Nanobody variants against a putative phage metallopeptidase domain-containing protein

The target is a putative phage metallopeptidase domain-containing protein: MRYEHAPDIQQRVLKIARVLRMDYVNPARVICIRSYGSTARALARIWAFPKIFQVALNFKPYYIIEVISHLFDRLDEVEQDKTLIHELLHVPKTFSGGLVPHAYFDKRIDRKTVEELYRRYISQIHAESG

The starting nanobody, numbered sequentially like the target, is: QVQLQESGGGLVQPGGSLRLSCAASGFTFNILFDSWVRQAPGEGREWVSDIQYSDDKTFYADSVKGRFTIARDNVKNTLYLLMDSLKSDDTAVYYCARSSLLQDFEREVDFHWGQGTQVTVSS

In silico complex, binder last:
């Protein structure tokens, strides 16, 4: 397992957050990583930074978005963007270092929601070019 | 519940050509890409080619680039591998695979594999 900073993903995540008006997302404290050699079936993951670690180490909240290279990099751009939108939906409006869960009946982070946000994202990008 | 069935394998002389088919049946939601993968005797599985579902963009392993062509017919729900200029090194069982998102709300990949078809290149 090898990890590298992913500046390309970093730029895309921050652009998505800006365009979708996720103003609570602190761009300096969302870090994007690409992983190699993973056996995971996930396209990406988001890593929390729990409060106990923040207090113990005297850090502010951070989030890490990991893209799993051997799966994520084989996607077209549409599915890559939808995957990044999905991970951003786990970031709470409090930006606390915790995660919004896929609760048992919580459908706020589901395929329909991600697709709706993707359509909004694309629409706003086109409007900004005008 | 997708099922994949390969066909079109056989014995061919070096320099010859074959067309493999992979018929898909059943339902698959959120297809990401389809693939050909091969396994020579005593070897691990070797990736051959991908075709992305949404835009038909294609990718090839260096060992087959320029000789093999992946194609998909969405009307027949069939994936193809057109193999030209075959060499003895191409002898393997060829599998098709379909990669899709799982039906839950996680963005996880589910792989569906065919049973394989034998290709033998010998003089």

Structures and binding changes alike are a model's predictions for each variant, not measurements.

1. Swapping L to P at position 101, in CDR3 of the starting design, is predicted to diminish binding sharply. Binder L101 only grazes target L43 and E79, yet the variant cannot be placed reliably on the target. With so little contact to lose, the likelier cause is that proline restricts the backbone and distorts the loop. The starting design remains the baseline.

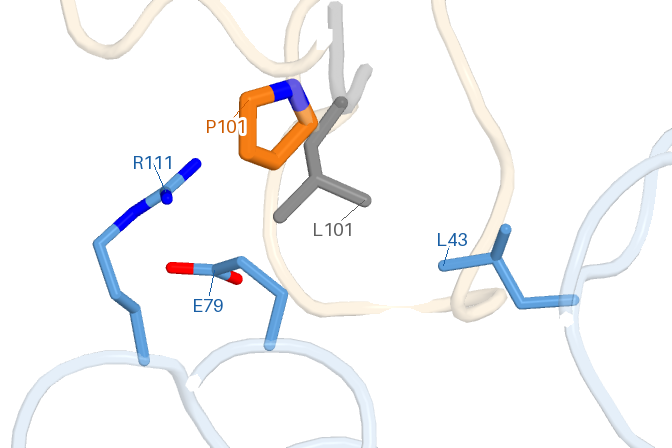
L to P at binder position 101 near target L43, E79 and R111, with the old side chain gray, the new one orange and target residues blue. Throughout, dashed lines are the polar contacts of just the one model drawn; some don't hold up in repeat predictions, and the text doesn't count them.

2. R to S at position 107, in CDR3, is strongly disfavored by the calculation. Binder R107 forms a salt bridge with target E79, hydrogen bonds to T83 and the E79 backbone, and lies against K82, T83 and H86, while its backbone pairs with that of target L43. The variant has no dependable pose, presumably because serine offers neither the reach nor the charge to engage this helix.

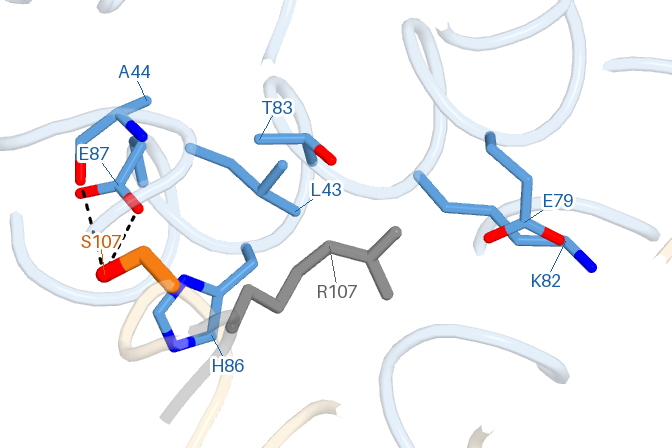
R to S at binder position 107, with target L43, E79, K82, T83 and H86.

3. With F to S at position 33, in CDR1, the nanobody is predicted to bind much more weakly. Binder F33 rests against target R74, and an aromatic ring gives arginine a broad surface to lie on. Serine probably leaves that surface missing, though the variant's placement is too uncertain to show it.

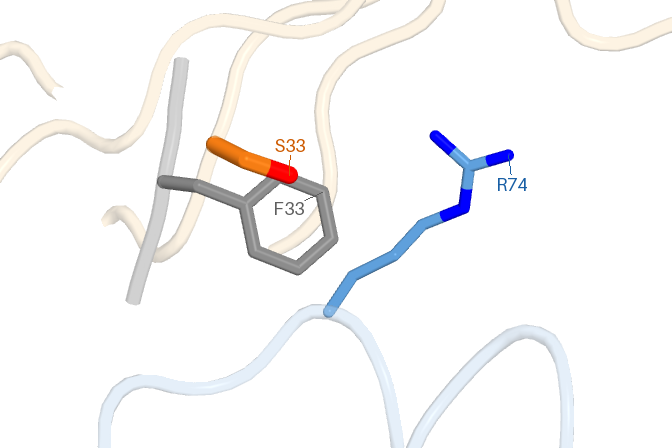
F to S at binder position 33, beside target R74.

4. D to N at position 110, in CDR3, leaves predicted binding about the same. The salt bridge from binder D110 to target R41 gives way to a faint contact, while binder D104 gains a backbone hydrogen bond with target R111. Either the bridge contributes little or the new bond offsets its loss. The swap is not kept.

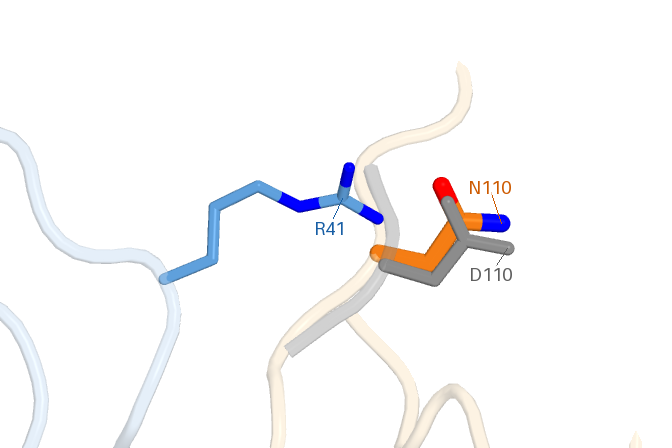
D to N at binder position 110, beside target R41.

5. The combination of L to H at position 32, E to L at position 108 and D to I at position 110 is far inferior by the score. In the baseline, binder L32 sits against target L75 and E79, binder E108 against target R41 and A42, and binder D110 pairs with R41. Replacing both acids beside an arginine with hydrophobic groups may be costly, but no trustworthy complex emerges and the swaps cannot be judged separately.

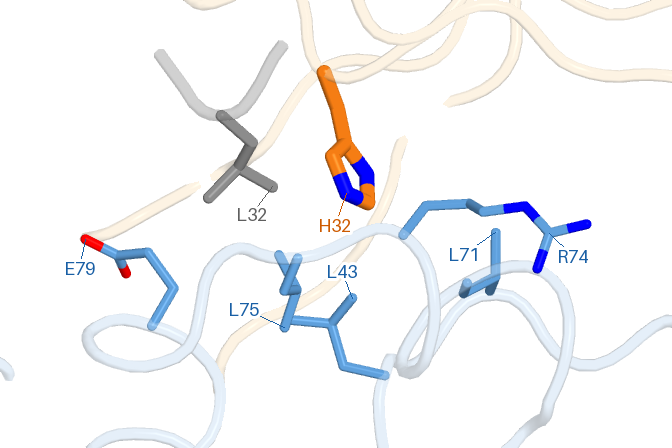
L to H at binder position 32, with target L43, L71, R74, L75 and E79.

6. Together, F to Q at position 33, F to K at position 105 and R to L at position 107 are predicted to diminish binding greatly. Binder F105 lies against target H102 and D110, with its backbone bonded to target H86. The variant's contacts are unresolved. Losing binder F33 and R107, each costly to replace with serine, could account for the result, so the trial says little about position 105.

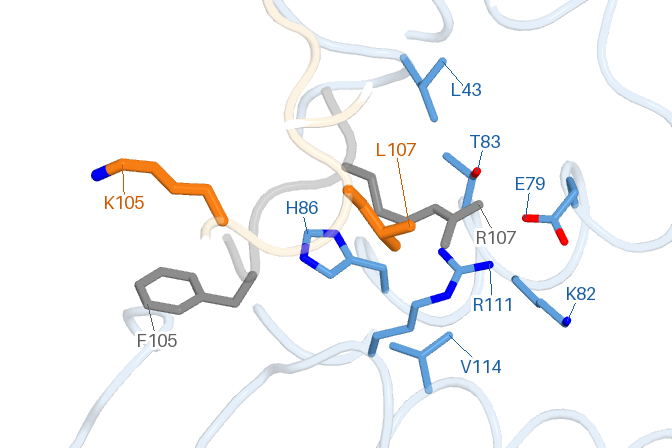
R to L at binder position 107 and F to K at position 105, with target E79, K82, T83, H86 and R111.

7. D to P at position 110 is heavily disfavored by the calculation. The acid that pairs with target R41 disappears, and the model finds no convincing docked arrangement. Since asparagine gives up the same salt bridge without penalty, the likely problem is proline itself, which lacks a backbone NH and may bend this stretch of CDR3 out of shape.

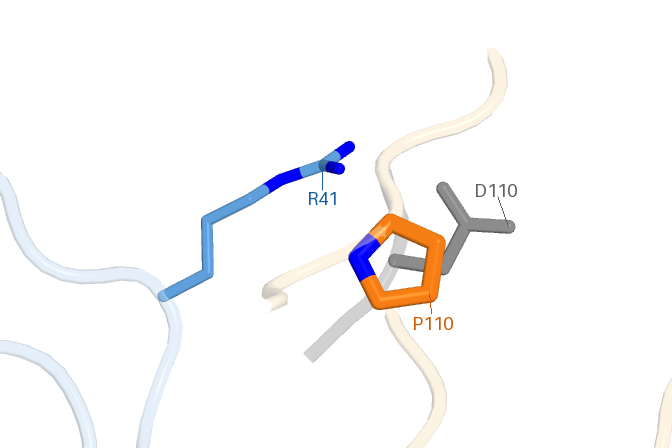
D to P at binder position 110, laid onto the baseline's pose beside target R41.

8. Swapping L to Q at position 32, in CDR1, makes no appreciable difference to predicted binding. Glutamine keeps the contact with target L75 but not E79. Elsewhere, binder D50 and F59 settle against target R74, binder L101 meets target L43, and binder D55 no longer sits close to the like-charged target D76. These shifts bring no net benefit, and the baseline keeps L32.

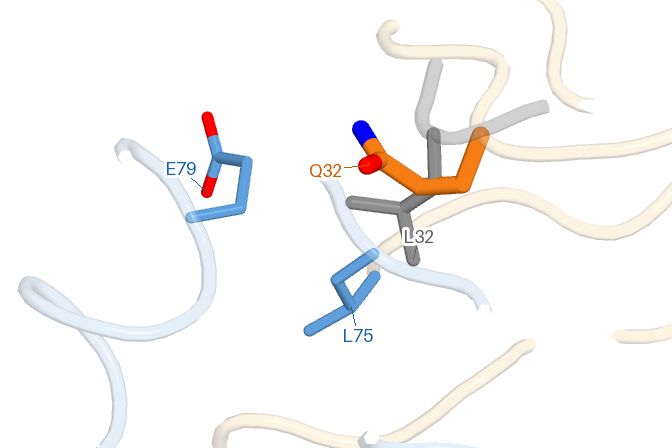
L to Q at binder position 32, beside target L75 and E79.

9. A variant carrying F to Q at position 33, S to K at position 54 and V to Y at position 109 is predicted to bind far more weakly. In the baseline, binder S54 hydrogen bonds to target D76. Binder V109 nestles against target L43 and L71 while its backbone bonds to target R41. Tyrosine may be too bulky there, but the new pose is unreliable, and losing F33 might suffice.

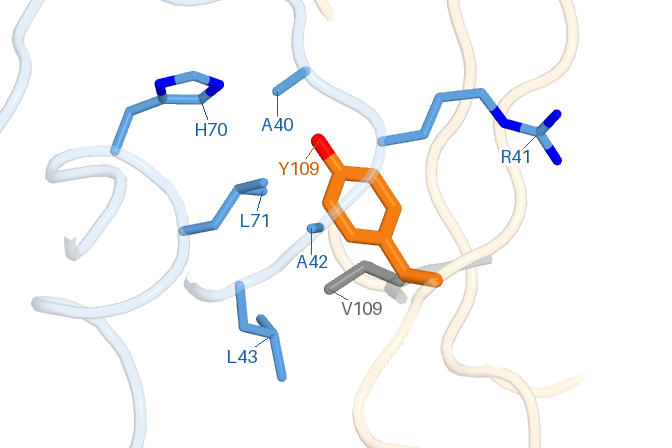
V to Y at binder position 109, with target R41, A42, L43 and L71.

10. The calculation strongly disfavors N to Q at position 30 combined with L to K at position 32 and R to Y at position 107. Binder N30 only brushes target R111, and position 32 has already tolerated glutamine. Although there is no credible structure to inspect, suspicion falls mainly on tyrosine, which cannot reproduce the salt bridge to target E79.

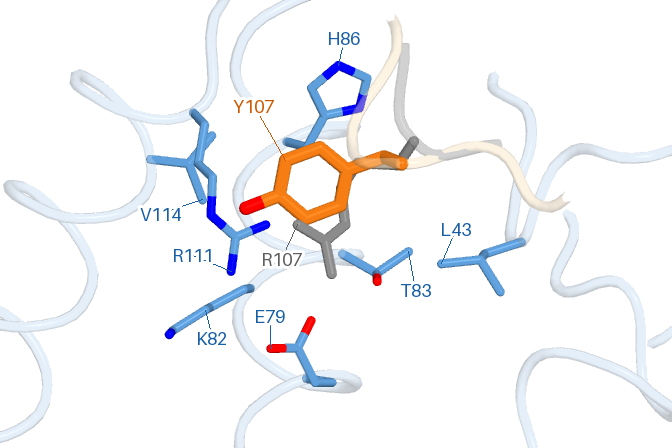
R to Y at binder position 107, with target L43, E79, K82, T83 and H86.

11. F to E at position 33, D to E at position 50 and E to S at position 106 give a design that is markedly inferior by the score. Baseline F33 and D50 hold target R74 through packing and a salt bridge, respectively, while binder E106 hydrogen bonds to target H102. The variant's position on the target is uncertain. Extra negative charge may be no substitute for a close fit around R74.

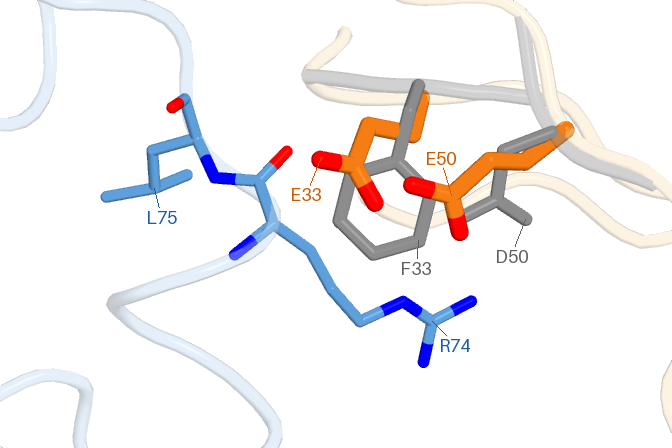
F to E at binder position 33 and D to E at position 50, laid onto the baseline's pose near target R74 and L75.

12. D to Q at position 110 is predicted to boost binding. Glutamine gives up the salt bridge to target R41 and makes no lasting target contact, while binder D104 gains a backbone hydrogen bond with target R111. Asparagine makes nearly the same trade without benefit, so the contacts do not explain the gain. The Q110 variant becomes the baseline.

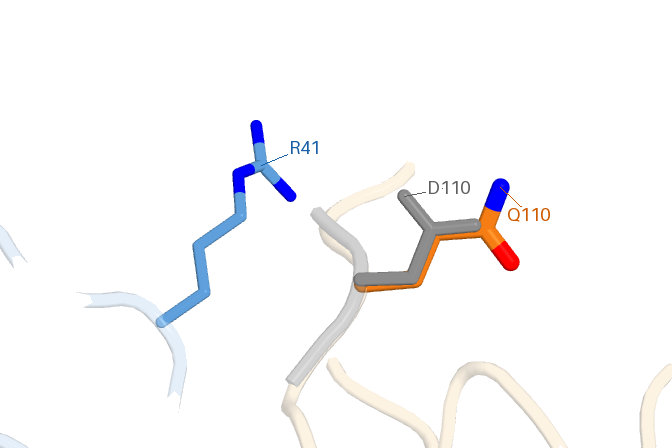
D to Q at binder position 110, beside target R41.

13. With E to K at position 106, R to Y at position 107 and E to R at position 108, the design is predicted to bind much more weakly. The swaps alter neighboring residues that touch target H102, the helix bearing E79, and R41, and no reliable pose results. Losing binder R107 is again a plausible cause, and an arginine at binder position 108 may also repel target R41.

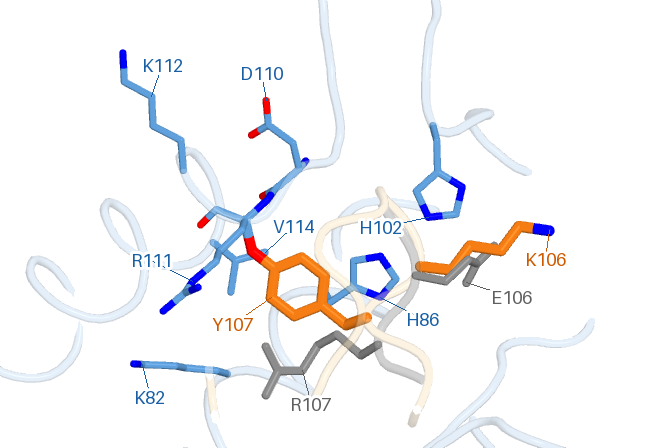
R to Y at binder position 107 and E to K at position 106, with target K82, H86, H102, D110 and R111.

14. The calculation strongly favors Q to R at position 52 combined with F to G at position 105 and E to K at position 106. In CDR2, R52 retains glutamine's hydrogen bonds to the backbone of target R74 and L75 and adds packing against L75, and its charge may suit the adjacent target D76. Binder G105 keeps the backbone bond to target H86 but sheds phenylalanine's contacts with target H102, R108 and D110. Binder K106 still touches H102, without glutamate's hydrogen bond. Elsewhere, binder W47, D50 and F59 close around target R74 and binder D55 no longer crowds target D76, while binder S35 loses its bond to R74 and binder L32 leaves target E79. A better CDR2 fit or a less strained CDR3 could be responsible, but no swap is isolated. All three enter the baseline.

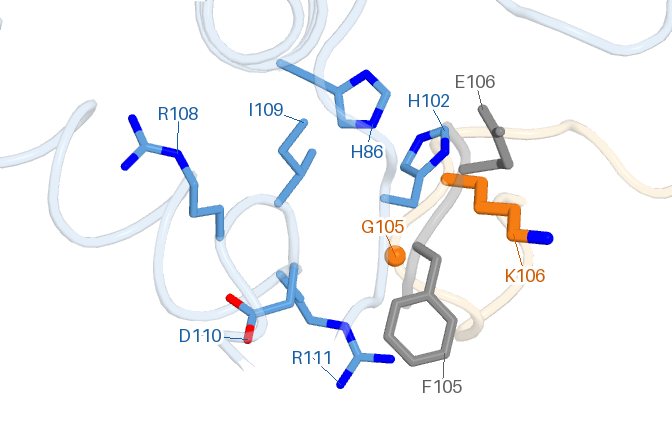
F to G at binder position 105 and E to K at position 106, with target H86, H102, R108 and D110.

15. R to G at position 107 is predicted to diminish binding severely. Glycine only skims target A42, L43 and H86, and the salt bridge to E79 and the hydrogen bonds to L43 and T83 are gone. Binder D50 also loses its packing against target R74. New contacts from binder F33 to target L75 and binder V109 to target A42 apparently cannot compensate, which supports reading R107 as an anchor.

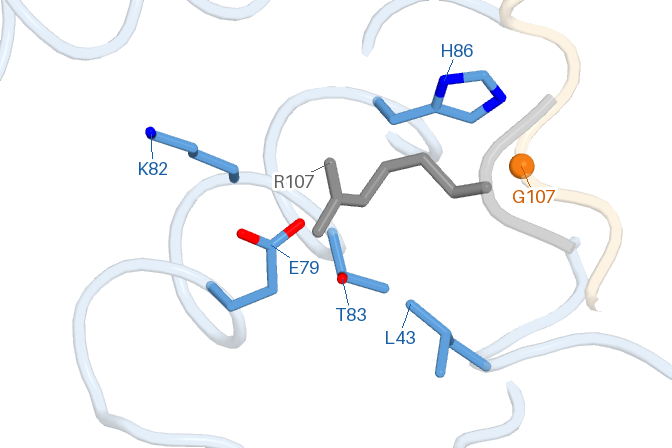
R to G at binder position 107, with target L43, E79, K82, T83 and H86.

16. Combining R to W at position 52, S to K at position 54 and G to T at position 105 is far inferior by the score. Baseline R52 and S54 grip the target from R74 to D76, and the G105 backbone bonds to target H86. The variant cannot be docked with confidence. Tryptophan and lysine may disrupt the CDR2 hydrogen bonds, while size alone is an unlikely problem at position 105, which earlier holds phenylalanine.

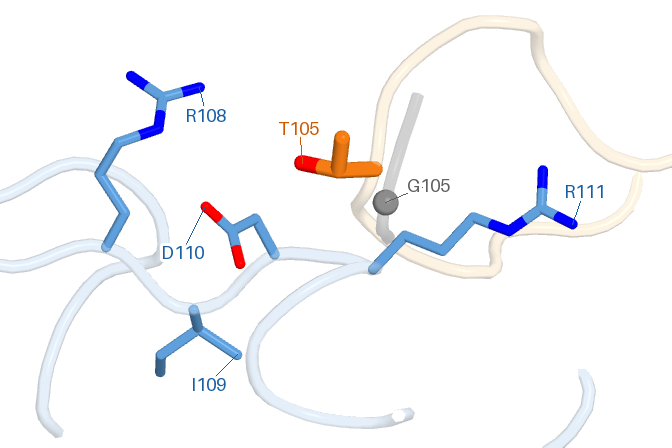
G to T at binder position 105, with target R108, I109, D110 and R111.

17. A variant with S to A at position 99, L to S at position 102 and Q to D at position 110 is predicted to bind more tightly. Binder positions 99 and 102 make no persistent target contact before or after. The restored D110 forms a salt bridge with target R41, which also gains a salt bridge and packing from binder E108 and a backbone hydrogen bond from binder V109, but loses contact with binder F111. Paired acids plausibly suit R41, yet glutamine outranks aspartate in trial 12, so the benefit may depend on context or come from the other swaps. All three are carried forward.

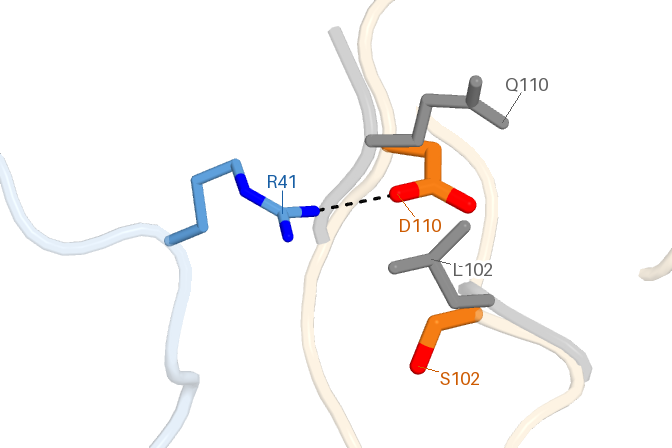
Q to D at binder position 110 and L to S at position 102, with target R41.

18. F to Q at position 33, L to T at position 101 and R to S at position 107 are together heavily disfavored by the calculation. Binder L101 makes only glancing contact with target L43 and E79, but the other swaps remove the ring against target R74 and the arginine that bridges to E79. No stable placement is predicted, consistent with the effect of serine alone at position 107. The baseline stands.

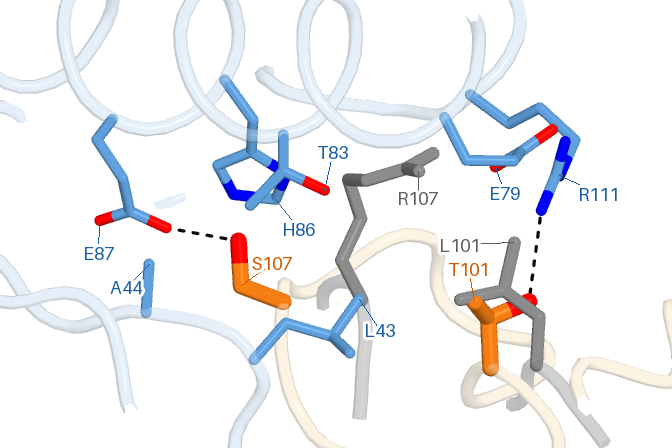
R to S at binder position 107 and L to T at position 101, with target L43, E79, T83, H86 and R111.

The best design overall comes from trial 17 and is predicted to bind far more tightly than the start. It carries Q to R at position 52, S to A at position 99, L to S at position 102, F to G at position 105 and E to K at position 106, and its interface is modelled with confidence.

Its sequence is: QVQLQESGGGLVQPGGSLRLSCAASGFTFNILFDSWVRQAPGEGREWVSDIRYSDDKTFYADSVKGRFTIARDNVKNTLYLLMDSLKSDDTAVYYCARASLSQDGKREVDFHWGQGTQVTVSS

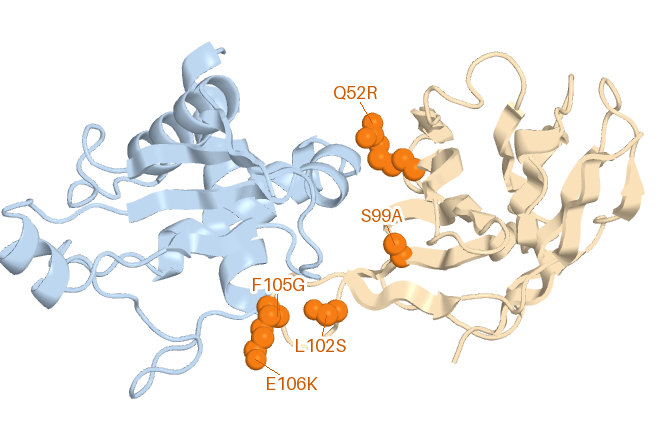
The whole final complex, with the target pale blue, the binder pale orange and side chains that differ from the start as orange spheres.

Above all, the predictions favor arginine at binder position 107, long enough to lie along target K82, T83 and H86 and charged to pair with E79. Around target R74, they favor an aromatic ring at binder position 33, accompanied by D50 and F59. Binder R52 and S54 extend that patch across target L75 and D76 with hydrogen bonds.

In CDR3, the preferred design places hydrophobic V109 against target L43 and L71, F111 against L71, and acids at positions 108 and 110 beside target R41, although position 110 also accepts an amide. Binder G105 and K106 meet target H86 and H102, but their benefit is established only together with R52.

The predictions argue against replacing binder R107 or F33 and against proline at positions 101 or 110. Lysine at position 54, tyrosine at position 109 and loss of the acid at position 108 also warrant caution, though each appears only alongside other swaps.